User: Which surface does this nanobody cover on its target, bacterial holo-[acyl-carrier-protein] synthase?

Target: MIIGIGVDIIDIKSFTESFNKSKRFRQRVFTENEIAYCESKPNKFQHYAARFAAKEAVMKAIGTGWSKGIQWTQIETINNGKENQQLKNDKRDMNGGKPEIRLSGKTLERSKDMGVDNIHISLSHSETQVIAFVVLENHK

Starting nanobody: QVQLVESGGGLVQAGGSLRLSCAASGFDFDFFAMYWYRQAPGKEREWVAAISHFSGSTEYADSVKGRFTISRDNAKNTVYLQMNSLKPEDTAVYYCYVYDDDDYWGQGTQVTVSA

Computed backbone of the complex, before any changes:
Amino acid sequence: MIIGIGVDIIDIKSFTESFNKSKRFRQRVFTENEIAYCESKPNKFQHYAARFAAKEAVMKAIGTGWSKGIQWTQIETINNGKENQQLKNDKRDMNGGKPEIRLSGKTLERSKDMGVDNIHISLSHSETQVIAFVVLENHK
Amino acid sequence: QVQLVESGGGLVQAGGSLRLSCAASGFDFDFFAMYWYRQAPGKEREWVAAISHFSGSTEYADSVKGRFTISRDNAKNTVYLQMNSLKPEDTAVYYCYVYDDDDYWGQGTQVTVSA
């Protein structure tokens, strides 16, 4: 049963300009894993923007915007690159796996209170924009 | 230190207009959704409007939809609420709000709409 849906679209240029205005934003918003992943990519700002869009899409799917106690780092996009080494012949993605969302802290608690047991995410981009689409599911 | 300072409130006759401003400082303004809330005497604080990060989408409470417009100027770290076709029911203290690891509220600005 679908409990919530969230979508966010971000202009990469606008995101990059705002990102470069602030030195502390990176560490406040992104986990060490997310930073390491994004910094490993030649188009790093696209990947940062996608992870930010994912966080926004999860918050929208919860349906309260930024509720008290929810922090950006509690919504993490995870790519398991080691498992995806076996998919080297997949022309769609030579370096990463399917993105997944991991929740922690109060964000995890609120998702449980809503009955969420599965989170689905899809990320896509053009040359100028990224989009994150999130589905919260109760699947028992 | 996050600070939010509202201005632009006042007394206006029904059918009139006001523009509220909220000057923000102490956080990375562009990345945060900004909100307007209001509180009428003897009532709980209620949400009025929201604007997402950057220059993103806007949302409105049903009671103000079509009359109020929220906007932001990221160069000035300022959020606006243009209030048109004001009604006596819009009389309240209007608050700017952001969540940045905690709740931050301005001190509010009084809007009074006379019949």

Advisor: It covers a largely helical patch containing the target's Phe15, Phe19, Phe25, Phe52 and Trp72, along with Arg28 and a loop around Trp66. Structures and outcomes here are all computed predictions, not measurements. Numbering runs sequentially along each chain and follows no antibody scheme. Each mutant is compared with the template, the best nanobody so far.

User: Is the predicted effect of D30S with F31Y on affinity positive, negative or null?

Advisor: Strongly negative. In the template's CDR1, Asp30 hydrogen-bonds to target Ser18 and pairs with Lys21, while binder Phe31 nestles among the target's phenylalanines. A tyrosine hydroxyl may suit that greasy site poorly, but the mutant cannot be placed reliably, and the edits' effects cannot be separated.

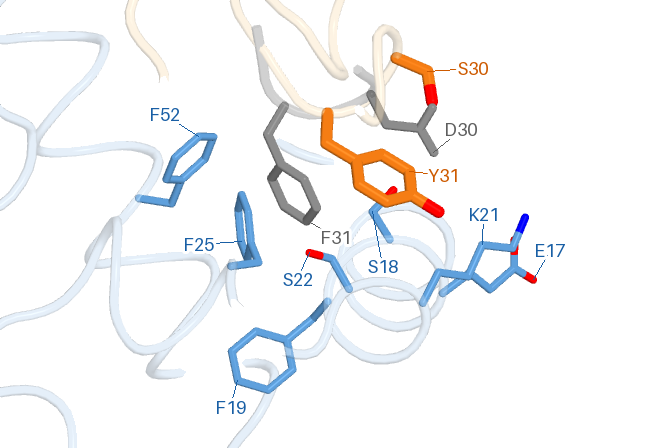
D30S and F31Y near target Ser18, Lys21 and Phe25, with old side chains gray, new ones orange and target residues blue. Throughout, dashed lines are the polar contacts of just the one model drawn; the text goes by what most predictions agree on, which may be fewer bonds.

User: Is modelled binding worse or better with Y35I?

Advisor: Worse. Binder Tyr35 rests against target Trp66, a contact the shorter isoleucine may fail to keep, though the mutant's placement is uncertain.

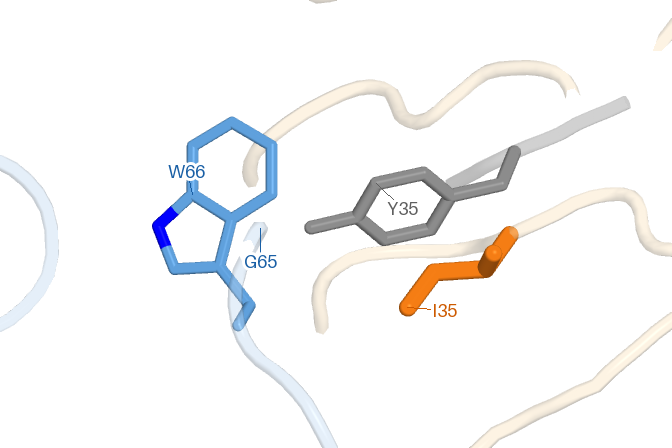
Y35I beside target Gly65 and Trp66.

User: Is the mutant with Y99W and D102G expected to outperform the template?

Advisor: Yes, by a wide margin, and it becomes the template. In CDR3, Tyr99 lies against target Lys68 and Gly69, hydrogen-bonding to the latter's backbone. With tryptophan, the nanobody shifts and the larger ring meets target Met59, Trp66, Ile70, Gln71 and Trp72. Binder Phe32 also gains target Phe25 and Phe52, while binder Asp30 loses its salt bridge. Better hydrophobic burial is a plausible cause. Position 102 has no lasting contact either way, but glycine could help the loop bend, so neither edit gets sole credit.

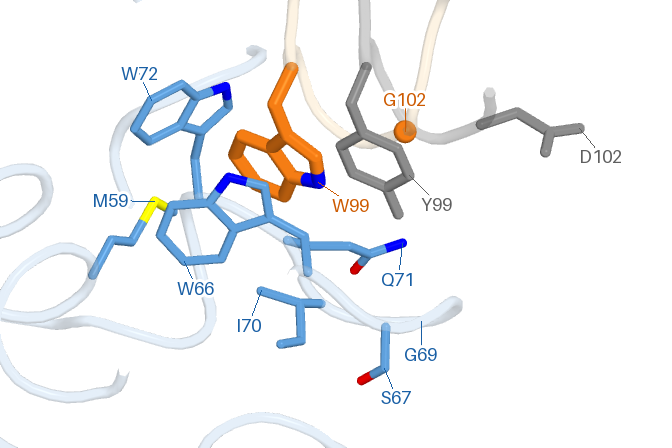
Y99W and D102G with target Met59, Trp66, Ile70 and Trp72.

User: Do D28T and D101Y improve predicted binding?

Advisor: No, they make it much worse. In the new template, Asp28 hydrogen-bonds to target Ser22 and forms a salt bridge with target Arg28, while binder Asp101 bonds to the backbone of target Trp72. Lost charge or added bulk could be responsible, but no dependable structure emerges.

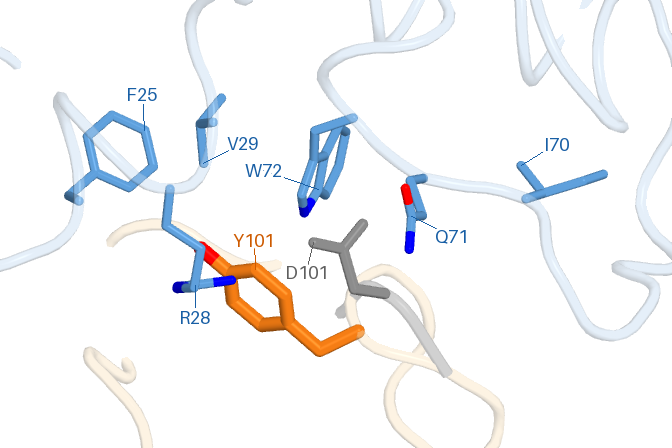
D101Y laid onto the earlier design's pose, near target Arg28, Gln71 and Trp72.

User: Is the computed effect of D101N positive, negative or null?

Advisor: Positive, and the edit joins the template. Both side chains lie against target Gln71 and Trp72 and bond to the Trp72 backbone, so the contacts don't explain the gain. A neutral amide may be cheaper to shield from water than a carboxylate.

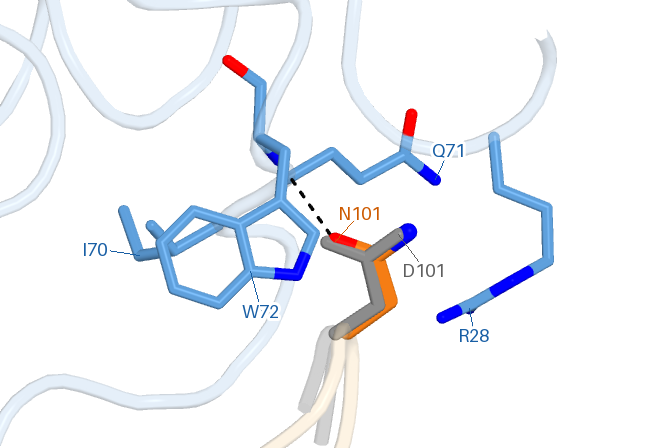
D101N beside target Gln71 and Trp72.

User: Is predicted binding worse or better with F32V and F54Y?

Advisor: Far worse. Binder Phe32 touches target Phe25, Phe52 and Trp72, and CDR2's Phe54 touches target Ser14 and Phe15. Valine shortens one side chain and tyrosine adds a hydroxyl to the other. Either could spoil the fit, and the mutant has no trustworthy pose to settle it.

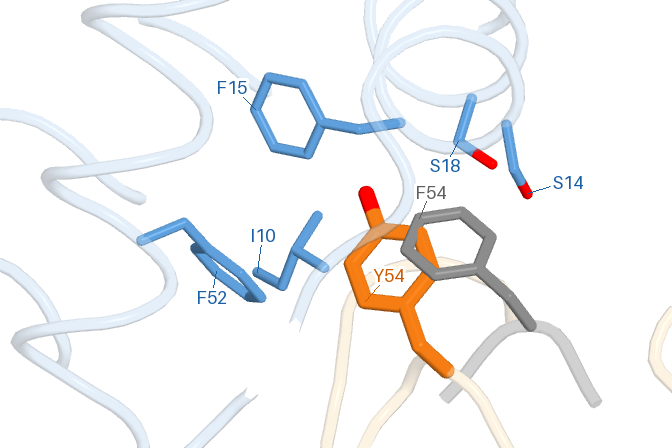
F54Y near target Ile10, Ser14 and Phe15.

User: Do the predictions put F31Q with D100I ahead of the template?

Advisor: No, far behind. Glutamine brings a polar group to binder Phe31's aromatic site, and isoleucine cannot make binder Asp100's salt bridge to target Arg28 or its hydrogen bond to Trp72. Both may hurt, though how this mutant sits is unresolved.

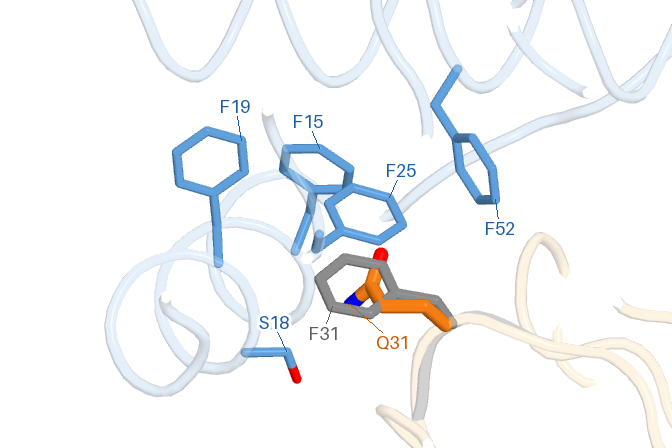
F31Q laid onto the earlier design's pose, among target Phe15, Phe19, Phe25 and Phe52.

User: Does D30S alone improve modelled binding?

Advisor: No, it makes it worse. Binder Asp30 hydrogen-bonds to target Ser18, which serine only grazes, probably because it is too short.

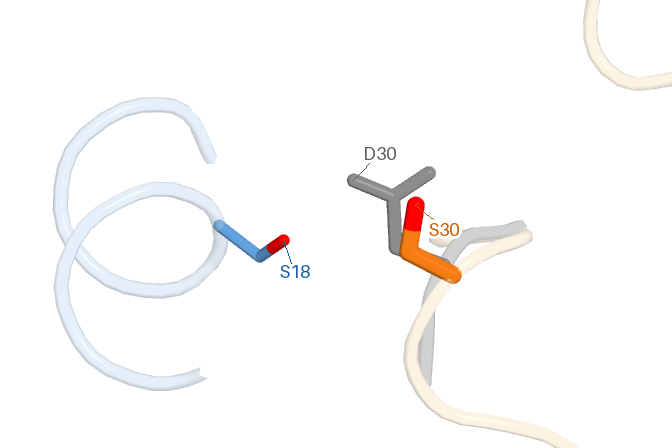
D30S beside target Ser18.

User: What effect are N101R and D103N predicted to have on affinity?

Advisor: A strongly negative one. Binder Arg101 still touches target Gln71, but loses the backbone bond to Trp72 and brings positive charge near target Arg28. Binder position 103 trades a hydrogen bond to target Ser67 for a faint touch on Trp66. Binder Trp99 and Asp100 also lose their hold on target Trp72. Repulsion and lost bonds may both contribute.

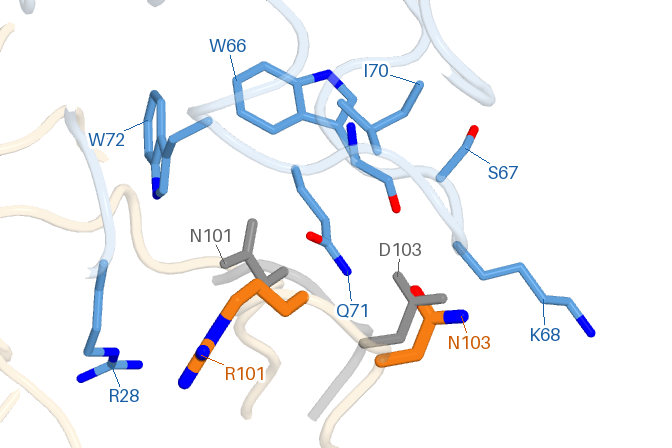
N101R and D103N with target Arg28, Ser67 and Trp72.

User: Is computed binding worse or better with N101G?

Advisor: Much worse. Glycine only brushes target Gln71 and Trp72, giving up asparagine's packing and hydrogen bond. Binder Asp100 picks up backbone hydrogen bonds with target Arg28 and Trp72, but these apparently cannot compensate.

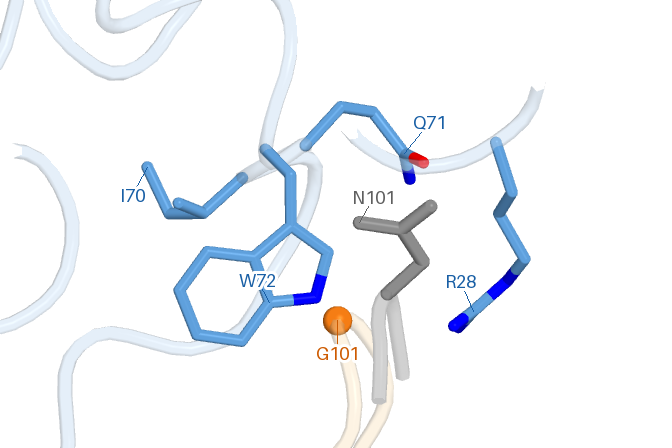
N101G near target Arg28, Gln71 and Trp72.

User: Is F31L expected to outperform the template?

Advisor: No, it falls well short. Leucine keeps target Phe15, Ser18 and Phe25 but misses Phe19 and Phe52. Being hydrophobic seems insufficient here without the reach and flat face of a phenyl ring.

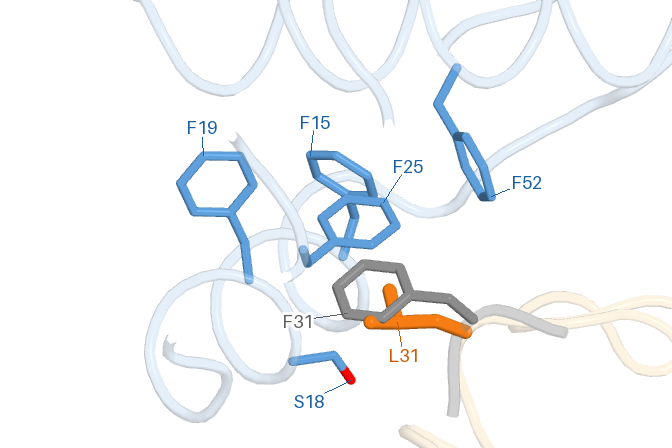
F31L among target Phe15, Phe19, Phe25 and Phe52.

User: Does G26A improve predicted binding?

Advisor: No, it's roughly neutral, and the template keeps glycine. Either residue only skims target Arg24, so the added methyl probably has little to engage.

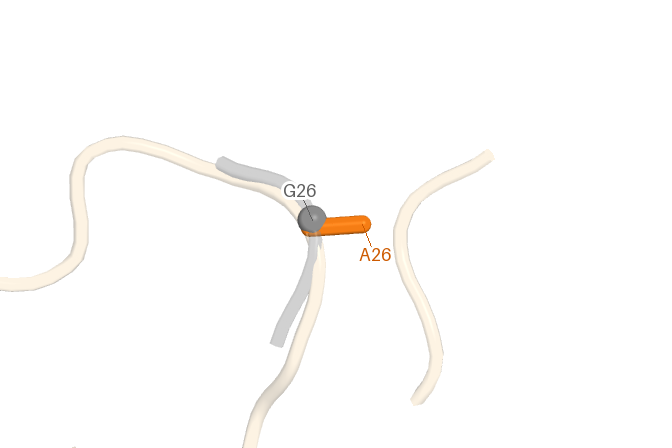
G26A, with no target residue close enough to draw.

User: Is the modelled effect of D28P positive, negative or null?

Advisor: Sharply negative. Proline leans on target Phe25 but gives up the hydrogen bond to Ser22 and the salt bridge to Arg28, and binder Phe32 loses target Phe25. The new nonpolar contact looks a poor exchange for those polar ones.

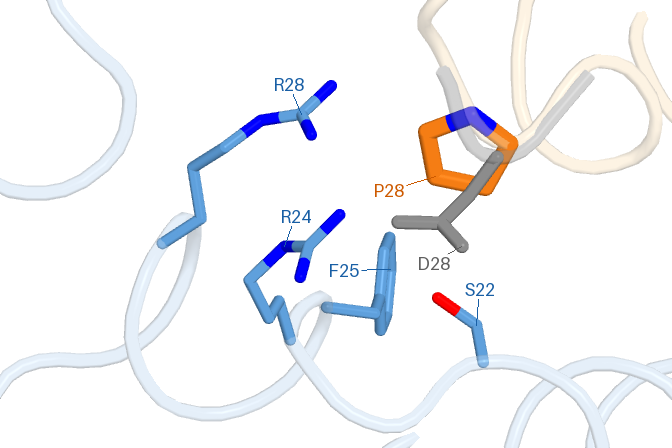
D28P near target Ser22, Phe25 and Arg28.

User: Is binding expected to be worse or better with W99D?

Advisor: Far worse. The template's Trp99 spreads across target Met59, Ser67, Ile70, Gln71 and Trp72. Aspartate instead bonds to the backbone of target Gly69, and the nanobody shifts, costing binder Asp100 its bond to target Trp72. A small charged group seems unable to replace that broad ring.

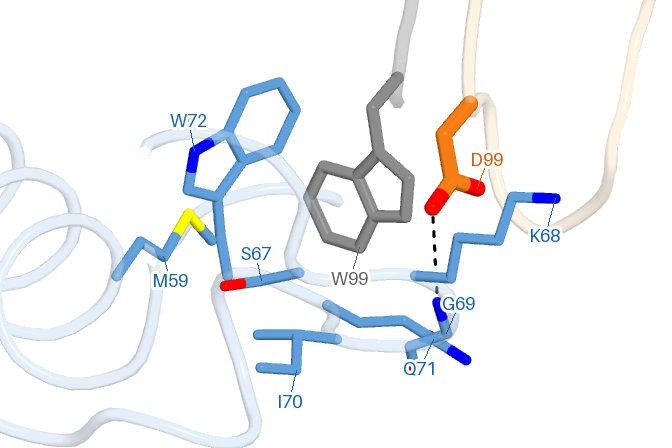
W99D with target Met59, Gly69, Ile70 and Trp72.

User: Does F32M outperform the template in the predictions?

Advisor: No, it is on par and is not carried forward. Methionine keeps target Trp72 but loses Phe25 and Phe52, while binder Asp28 gains contact with target Phe25. A flexible hydrophobic side chain appears adequate here.

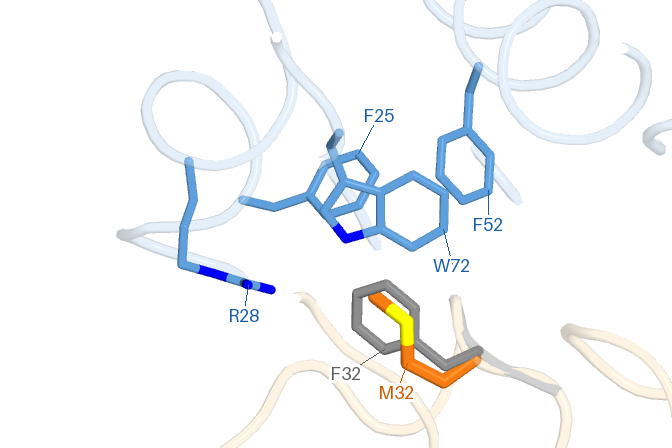
F32M beside target Phe25, Phe52 and Trp72.

User: Does G26D improve computed binding?

Advisor: No, it changes little, so glycine stays. The faint contact with target Arg24 disappears, and aspartate forms no lasting salt bridge despite the opposite charge.

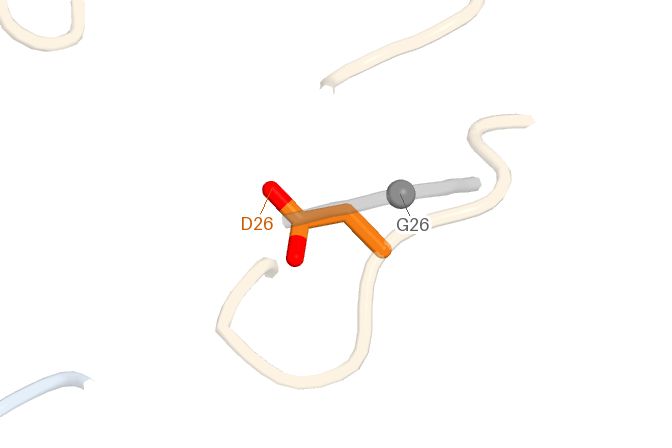
G26D, with no target residue near enough to show.

User: What is the predicted effect of W99A with N101I?

Advisor: Strongly negative. Alanine removes the ring that covers target Met59 and Ile70, and isoleucine lacks asparagine's amide for bonding to the backbone of target Trp72. Either loss could matter, but the mutant has no convincing bound arrangement.

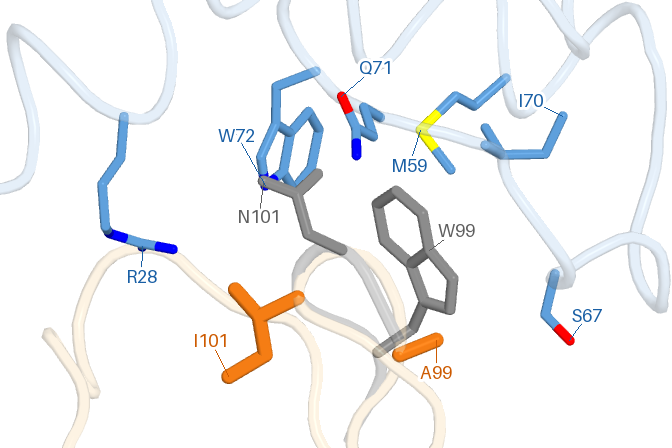
W99A and N101I laid onto the earlier design's pose, near target Met59, Ile70 and Trp72.

User: Is modelled binding worse or better with D28H?

Advisor: Much worse. Histidine keeps the hydrogen bond to target Ser22 but loses the salt bridge to Arg28, and binder Trp99 and Asp103 both let go of target Ser67. Together with the proline result, this suggests that the negative charge matters.

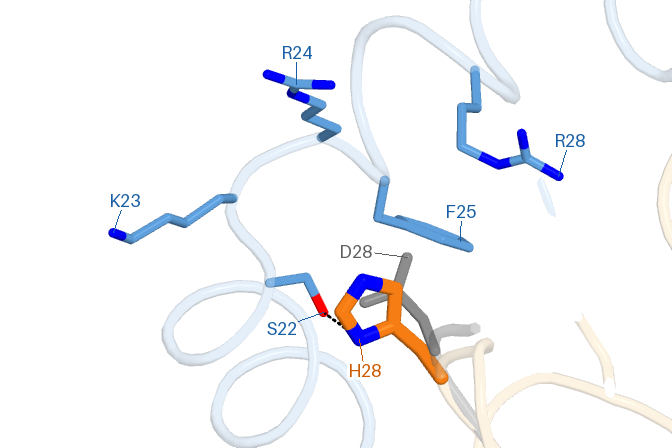
D28H near target Ser22 and Arg28.

User: Which design comes out best, and what does this target want from a binder?

Advisor: The best carries Y99W, D101N and D102G. It is predicted to bind far better than the start, with moderate confidence in its modelled interface.

Final nanobody: QVQLVESGGGLVQAGGSLRLSCAASGFDFDFFAMYWYRQAPGKEREWVAAISHFSGSTEYADSVKGRFTISRDNAKNTVYLQMNSLKPEDTAVYYCYVWDNGDYWGQGTQVTVSA

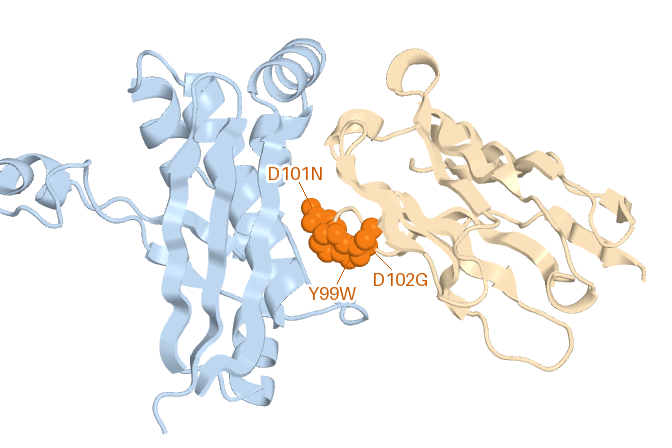
The whole final complex, target pale blue and binder pale orange, with side chains that differ from the start as orange spheres.

The predictions favor large aromatic anchors on the binder: Phe31 in the target's phenylalanine cluster, and Trp99 across target Met59, Ile70 and Trp72. Binder position 32 accepts phenylalanine or methionine, and position 26 tolerates alanine or aspartate without benefit.

Around those anchors, they favor binder Asp28 and Asp100 paired with target Arg28, binder Asp30 reaching target Ser18, and a compact, neutral Asn101 bonded to the target's backbone at Trp72. The binder also keeps Tyr35 and makes contacts through His53, Phe54 and Asp103, although His53 is untested and Phe54, Asp100 and Asp103 change only alongside other edits.

On the binder, the predictions argue against shrinking either anchor or making it polar, removing the charge at 28, shortening Asp30, and putting glycine or a bulky or positive side chain at 101.